Mutating an antibody Fv against a pyridoxamine 5'-phosphate oxidase domain protein

This site posed a mixed chemical problem. Positively charged arginines, exposed aromatic rings and a loop rich in glycine and proline lay within one footprint, so a binder had to accommodate charge, nonpolar surface and bare backbone together. The target was a pyridoxamine 5'-phosphate oxidase N-terminal domain-containing protein from Actinomycetes. All structures and binding outcomes here were computed, and none was measured.

Target sequence: MARLTDEVRRLFDDKNFAVLSTVEPDGAPHSTVVWVKRDEDDLLFALPRSRRKTANLYRDPRVSVAIFDPAGPYESVQVQGVAALQDDPDGTLIDELSHEYTGGPYPGFAGPNPEWVIARVTVEKVFSPWPA

Starting Fv: VH: EVQLQQSGPELVKPGASVKISCKTSGYNFDDYFMYWVKQSLGKSLEWIGGNDVETDKKTYKQFFKGKATLTVDKSSSTAYMELRSLTSEDSAVYYCARAESDFILAMLFWGQGTSVTVSS VL: DIVMTQSQKFMSTSVGDRVSVTCKSSQNVYLNLAWYQQKPGQSPKALIYSASTRQSGVPDHFTGSGSGTDFTLTISNVQSADLAEYFCQQYNSAPLTFGGGTKLEIK

Predicted complex (target, then binder):
Amino acid sequence: MARLTDEVRRLFDDKNFAVLSTVEPDGAPHSTVVWVKRDEDDLLFALPRSRRKTANLYRDPRVSVAIFDPAGPYESVQVQGVAALQDDPDGTLIDELSHEYTGGPYPGFAGPNPEWVIARVTVEKVFSPWPA
Amino acid sequence: EVQLQQSGPELVKPGASVKISCKTSGYNFDDYFMYWVKQSLGKSLEWIGGNDVETDKKTYKQFFKGKATLTVDKSSSTAYMELRSLTSEDSAVYYCARAESDFILAMLFWGQGTSVTVSS
Amino acid sequence: DIVMTQSQKFMSTSVGDRVSVTCKSSQNVYLNLAWYQQKPGQSPKALIYSASTRQSGVPDHFTGSGSGTDFTLTISNVQSADLAEYFCQQYNSAPLTFGGGTKLEIK
């Protein structure tokens, strides 16, 4: 279990886009751009249950997360860890993230009550450009 | 590269139906919402509805319920819109468009459009 | 339904000028606002999403600004290739709605 330093925490707190990578059935990486919330040293992702990345995590919980500030892209962070999935039937996390990233509620038309899950990533390894 | 390739122009009679295809490539079809948009000659753009491709769940603008039917074929990475009971008011260019992501629902990738002309 | 209003239907300008296209929504749409360019005979092309974020491949002389109900697309150093119609669009709530468009003409 790794601890996040202040610079790493700021990168996740500043509403940058993260790349979440999951493991396909054949072992290949699958990567998409996502929103992220930090909860202490854990990373939270709101994912629709039906998406490929979510199915991958039910099968193989290993994740890699990359994030950077576009204003300084050479100062990027990579995190490796494992995800635990939890149902979020009220969509509390996606709505919170929407307010943080867009300033407003998650648009309700994005599907008739998508079944949201929370992927809580326990961080095991951090690679960053800053001293610890 | 993301590509949305629509079927060709349609000239049809009033009362007929037409089915427009939108074949996609360069991305995982199941990962994104698909929208359909109407543009009548000399007018603005009008949202018809959208499709969650993975679940095939649909949202329609009220006016288009009963006029348009949205479907998908995951095996061919193709979205479809069927317009029924056509009238001259249905003459327009119709576009498919893909959302940016599950998080940003803006229409960032557009098909080339399909012209539908309804004439007697 | 959220009404999107572009008060200027036509704008005429010269190469090298700075022009601003405005868009007002009848309700708060936060940052859920996109701008599209449509050149004659072509499909719409996304320029801006989230009110101010440029889509990949869009020149940096296009700038989006605003939030809530008042939005602006600014085209600095206008080029002849910018001859097009420009539409704003809200994606805050269904039904998704577009502005009436602003046609930019180059002298």

Numbering is sequential along each chain and follows no antibody scheme. Binder residues are marked heavy or light, and unmarked residues belong to the target. Each variant was built on the current lead and compared with it.

The first variant combined heavy E54P and F103W with light N32A. Heavy Glu54 had rested against Ser50, heavy Phe103 in CDR-H3 against Val34, Trp35 and Ile94, and light Asn32 had grazed Thr102 and Pro105. Predicted binding was diminished. The tryptophan kept the same partners and the proline added Arg51, but the alanine lost touch with the target. Neighboring contacts with Trp35 and Phe109 also disappeared, so the larger ring may have shifted the fit.

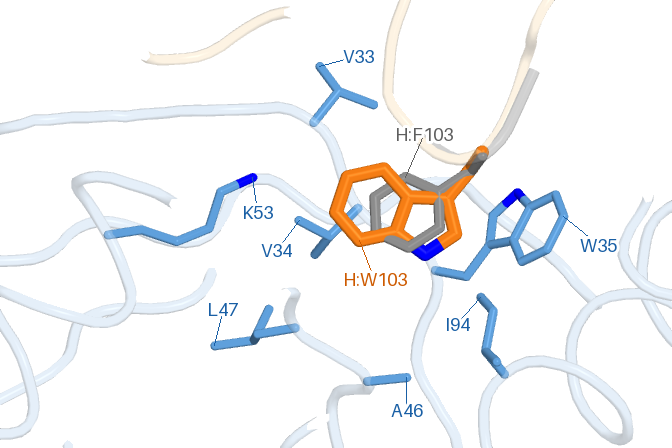
Heavy F103W near Val34, Trp35 and Ile94, with the old side chain gray, the new one orange and target residues blue. Throughout, dashed lines are the polar contacts of just the one model drawn; a bond that most other predictions lack is treated as absent in the text.

Heavy E54M and F103E came next, replacing the same glutamate beside Ser50 and phenylalanine over Val34, Trp35 and Ile94. The binding prediction improved, and this variant became the current lead. Heavy Met54 stayed against Ser50, heavy Glu103 kept Val34 and Trp35 but gave up Ile94, and heavy Phe33 picked up Pro112. Glutamate can lay its methylenes against a ring while keeping its charge in water, although the contacts did not reveal which mutation helped.

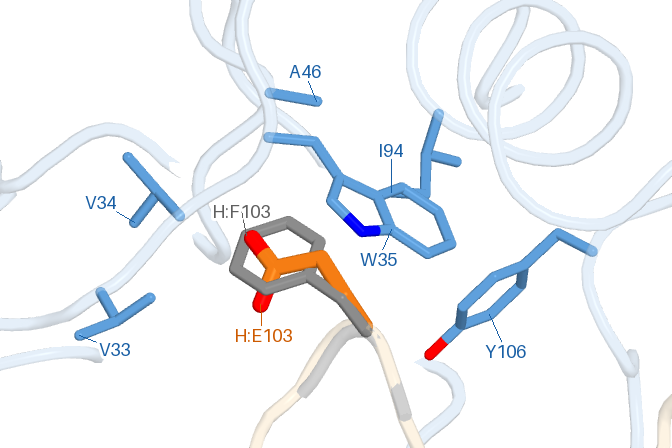
Heavy F103E with Val34, Trp35 and Ile94.

Heavy F33A and E103Y changed the CDR-H1 ring lying on Gly111 and Pro112 and the glutamate against Val34 and Trp35. All told, this variant was predicted to bind more weakly. The tyrosine additionally reached Ile94 and Trp116 and hydrogen-bonded to the Ala46 backbone, while the alanine only brushed Arg51. Lost cover over the Pro112 loop may have outweighed those additions.

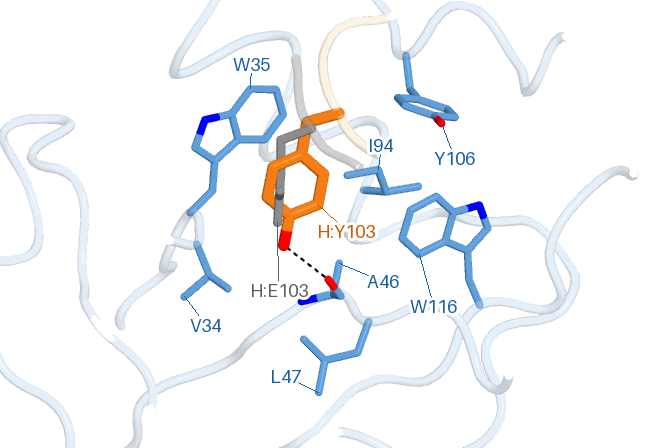
Heavy E103Y among Val34, Trp35, Ala46, Ile94 and Trp116.

Heavy Y32F and D102Y were then joined by light Y30M and N32Q. Heavy Asp102 had touched Pro48, formed a salt bridge with Arg51 and made a backbone hydrogen bond to Tyr106. Light Tyr30 had covered Gly104 and Pro105, while the two residues at position 32 made only glancing contacts. Predicted affinity moved sharply downward. The complex could no longer be modelled reliably, leaving no new contacts to interpret. Replacing a small, charge-paired aspartate with a bulky neutral ring was a plausible cause, though not an isolated one.

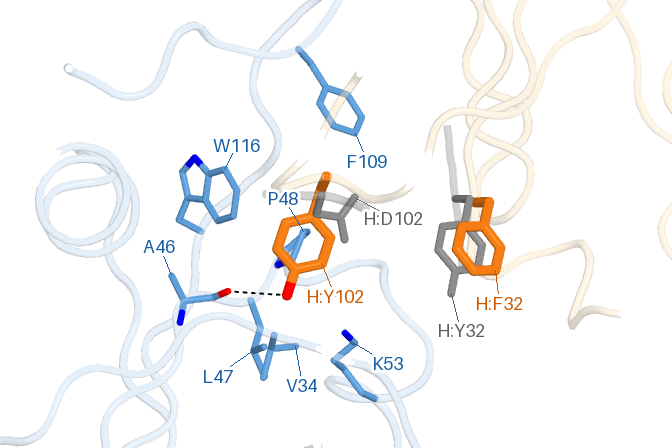
Heavy D102Y and Y32F, drawn with Pro48, Lys53, Phe109 and Trp116.

Another variant carried heavy N28F, M54E and E103Y, at positions that had skimmed His30, touched Ser50, and met Val34 and Trp35, respectively. These mutations left predicted binding about where it was, and the lead was retained. Heavy Phe28 lay against His30 and Arg52, heavy Glu54 kept Ser50, and the tyrosine again reached Ile94 and the Ala46 backbone. The extra contact brought no net gain, perhaps because burying polar groups also has a cost.

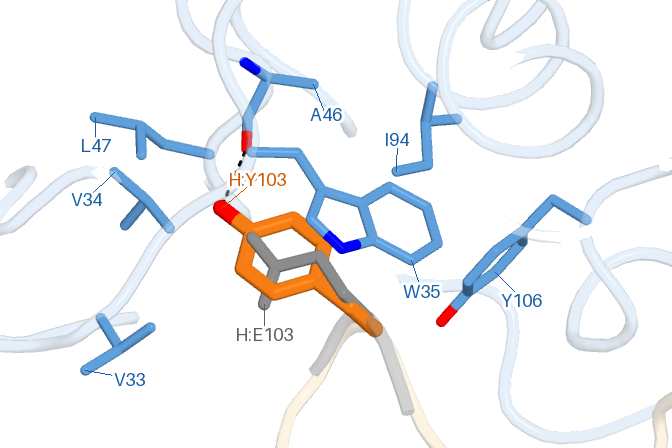
Heavy E103Y beside Val34, Trp35, Ala46 and Ile94.

Heavy D30E and F33W were tested with light Y30L and L96M. Heavy Asp30 had made a salt bridge with Arg52 and a backbone hydrogen bond to Arg51. Heavy Phe33 had covered Gly111 and Pro112, light Tyr30 Gly104 and Pro105, and light Leu96 Phe109. In the screen, this set was predicted to weaken binding greatly. The glutamate and leucine preserved their predecessors' contacts, but the tryptophan kept only Pro112 and the methionine left Phe109. Heavy Thr59 also lost its hydrogen bond to the Gly111 backbone, suggesting a poorer fit along that loop.

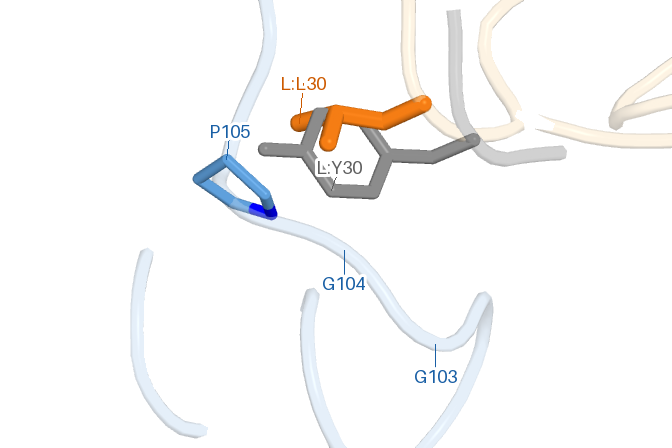
Light Y30L next to Gly103, Gly104 and Pro105.

Heavy D31L and D102T removed two aspartates. The first had hydrogen-bonded to His30 and, through a backbone interaction, to Arg51, and the second had engaged Pro48, Arg51 and Tyr106. Predicted binding was severely diminished, with no dependable placement of the antibody. Both variants lacking heavy Asp102 had now behaved this way despite very different replacement sizes, which pointed toward a need for negative charge near Arg51. Heavy Asp31 may have mattered as well.

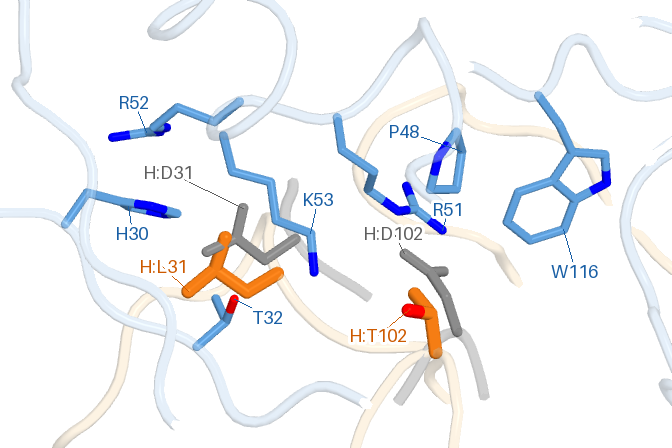
Heavy D102T and D31L with His30, Pro48, Arg51 and Arg52.

Heavy F33Y and E103G were combined with light L31Y, altering the contacts with Gly111 and Pro112, with Val34 and Trp35, and with Thr102, respectively. The prediction was much weaker than for the current lead. Heavy Tyr33 and Gly103 only skimmed the target, and light Tyr31 moved to the target's Gly103. Heavy Asp102 traded Arg51 for Lys53 and lost its bond to Tyr106. A flexible glycine next door may have let that aspartate drift.

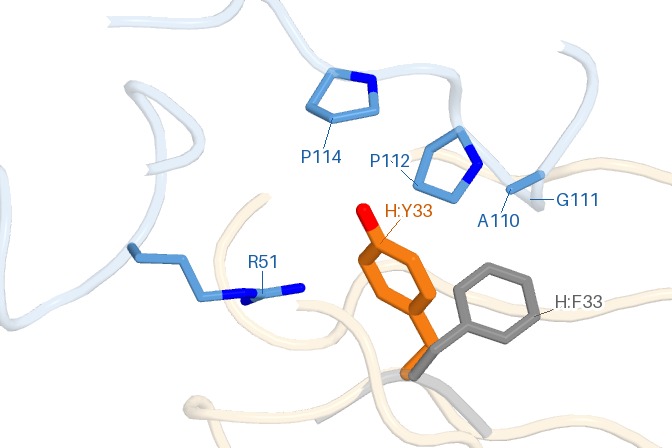
Heavy F33Y near Arg51, Ala110, Pro112 and Pro114.

The following variant held heavy M54G and I104F with light L31R and Y91S. The old residues had touched Ser50, Trp35, Thr102 and, faintly, Pro107 and Phe109, in that order. Overall, it was expected to bind less strongly. Heavy Phe104 added Phe17, but the glycine, arginine and serine made only marginal contacts. Heavy Asp31 exchanged its bond to His30 for contacts with Arg51 and Arg52, and heavy Asp30 lost its salt bridge. The new aromatic contact apparently could not repay these losses.

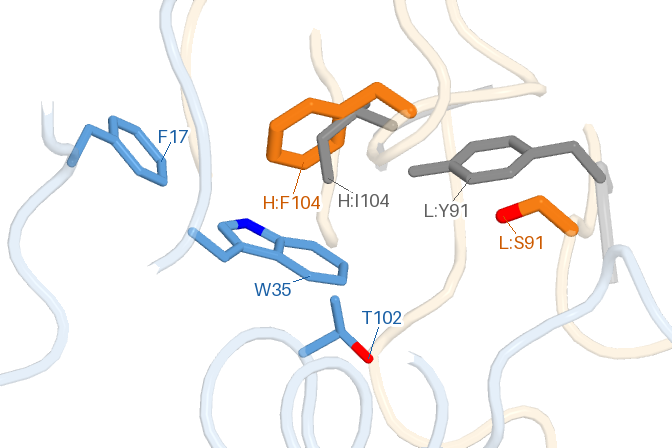
Heavy I104F and light Y91S with Phe17, Trp35 and Thr102.

Heavy M54E and E103L, with light L31K, changed the residues facing Ser50, the Val34 and Trp35 pair, and Thr102. Computed affinity fell steeply. Both new heavy residues kept their partners, but the lysine scarcely reached Thr102 and heavy Asp102 slipped off Pro48. Like arginine, lysine seemed a poor substitute for leucine's compact nonpolar surface, though such modest contact changes did not account for the size of the drop.

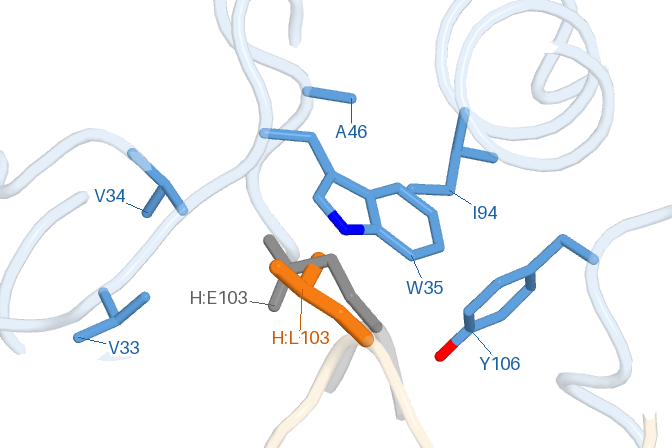
Heavy E103L with Val34, Trp35 and Ile94.

Heavy D30E, Y32F and I104F were then paired with light L31I. Heavy Asp30 had bonded with Arg51 and Arg52, heavy Tyr32 had grazed Arg51, heavy Ile104 had met Trp35, and light Leu31 had met Thr102. Together they shifted predicted binding very unfavorably. The isoleucine kept Thr102, but the glutamate lost its bonds and neither phenylalanine held a lasting contact. Since the same glutamate had kept its salt bridge earlier, the combination may have displaced the loops.

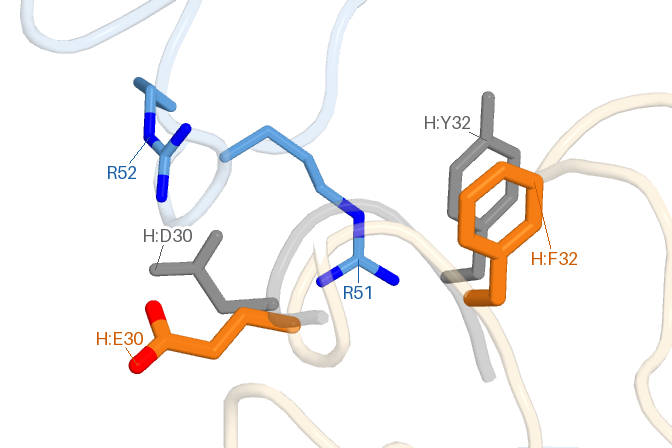
Heavy D30E and Y32F beside Arg51 and Arg52.

Heavy N28D and F33I were introduced with light Y49W and T53Y. Heavy Asn28 had brushed His30, and heavy Phe33 had covered Gly111 and Pro112. Light Tyr49, in the framework, had just reached Phe17, and light Thr53 in CDR-L2 had no stable partner. The screen predicted stronger binding, and this became the current lead. Heavy Asp28 formed a salt bridge with Arg52, heavy Asp31 also engaged that arginine, and both new light-chain rings settled against Phe17. Heavy Ile33 merely grazed Arg51, so added charge pairing and aromatic contact were the likelier sources of the gain.

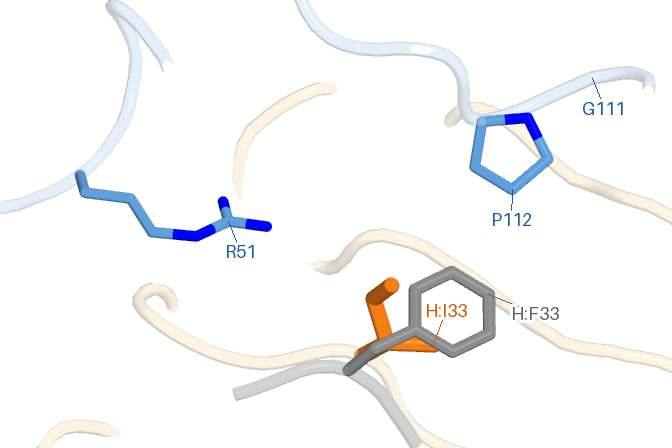
Heavy F33I near Arg51, Gly111 and Pro112.

Heavy L108A was combined with light V29I and A94F. Only light Ala94, in CDR-L3, had a steady partner, Phe109. Predicted binding was enhanced, and the variant took over as lead. Light Phe94 stretched across Ala110, Gly111 and Pro112, and heavy Ile33 now met Pro112, although heavy Leu105 and light Leu96 lost Phe109. Glycine leaves backbone exposed and proline pairs well with aromatic rings, which probably suited the phenylalanine. The other two mutations made no steady target contact but could have acted indirectly.

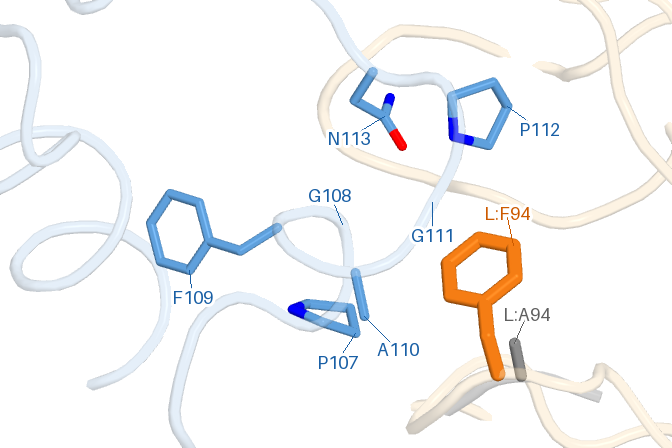
Light A94F along Phe109, Ala110, Gly111 and Pro112.

Heavy D28N and I33F with light F94A restored the starting residues at positions that engaged Arg52, Pro112, and the stretch from Ala110 to Pro112. The prediction weakened relative to the current lead. Heavy Asn28 hydrogen-bonded to His30 and still touched Arg52, but without a salt bridge. Heavy Phe33 moved to Ala110, light Ala94 returned to Phe109, and heavy Thr59 lost Gly111. This supported the three replaced residues as a group without separating their contributions.

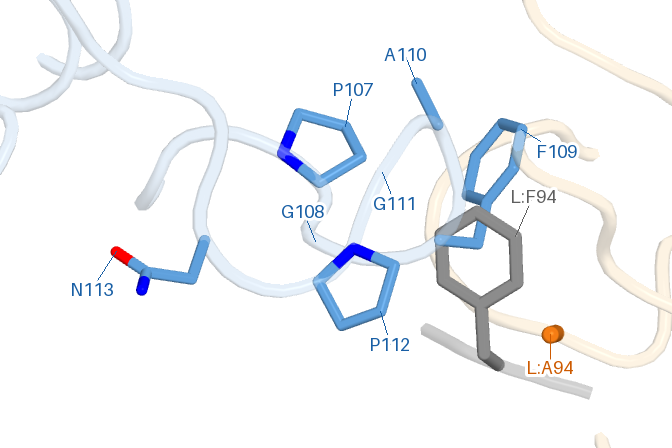
Light F94A along Phe109, Ala110, Gly111 and Pro112.

The best design overall therefore carried heavy N28D, F33I, E54M, F103E and L108A with light V29I, Y49W, T53Y and A94F. It was predicted to bind far better than the starting Fv, with a confidently modelled interface.

Final Fv: VH: EVQLQQSGPELVKPGASVKISCKTSGYDFDDYIMYWVKQSLGKSLEWIGGNDVMTDKKTYKQFFKGKATLTVDKSSSTAYMELRSLTSEDSAVYYCARAESDEILAMAFWGQGTSVTVSS VL: DIVMTQSQKFMSTSVGDRVSVTCKSSQNIYLNLAWYQQKPGQSPKALIWSASYRQSGVPDHFTGSGSGTDFTLTISNVQSADLAEYFCQQYNSFPLTFGGGTKLEIK

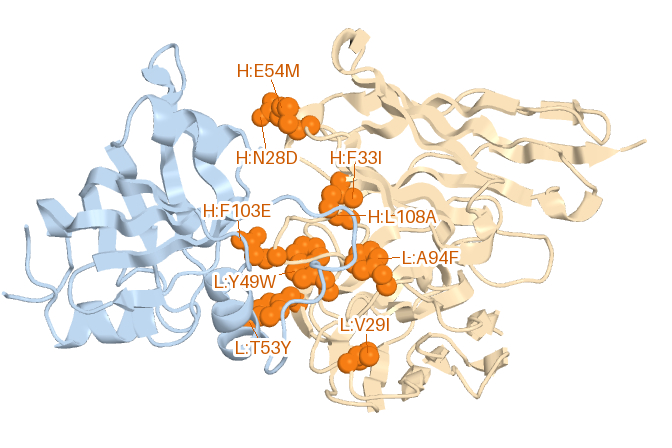
The final complex, with the target pale blue, the binder pale orange and side chains that differ from the start shown as orange spheres.

For this target, the predictions favored short acidic side chains around the arginines: heavy Asp102 and Asp52 paired with Arg51, heavy Asp28 with Arg52, and heavy Asp31 against both. They favored aromatic rings on the light chain, with light Tyr30 over Gly103 to Pro105, light Phe94 over Ala110 to Pro112, and light Tyr53 against Phe17. Aliphatic residues filled in, with heavy Ile33 at Pro112, heavy Met54 at Ser50, heavy Leu105 at Pro107 and light Leu31 at Thr102. Heavy Lys57 supplied hydrogen bonds to the Gly111 and Asn113 backbone, and glutamate sufficed at heavy 103 beside Trp35.

The predictions argued most strongly against removing the acid at heavy 102. Variants that replaced light Leu31, lengthened heavy Asp30, enlarged heavy Phe33, or put phenylalanine at heavy 32 or 104 also fared poorly, and larger rings at heavy 103 brought no net benefit. Because every mutation was tested alongside others, these preferences remained inferences from combinations.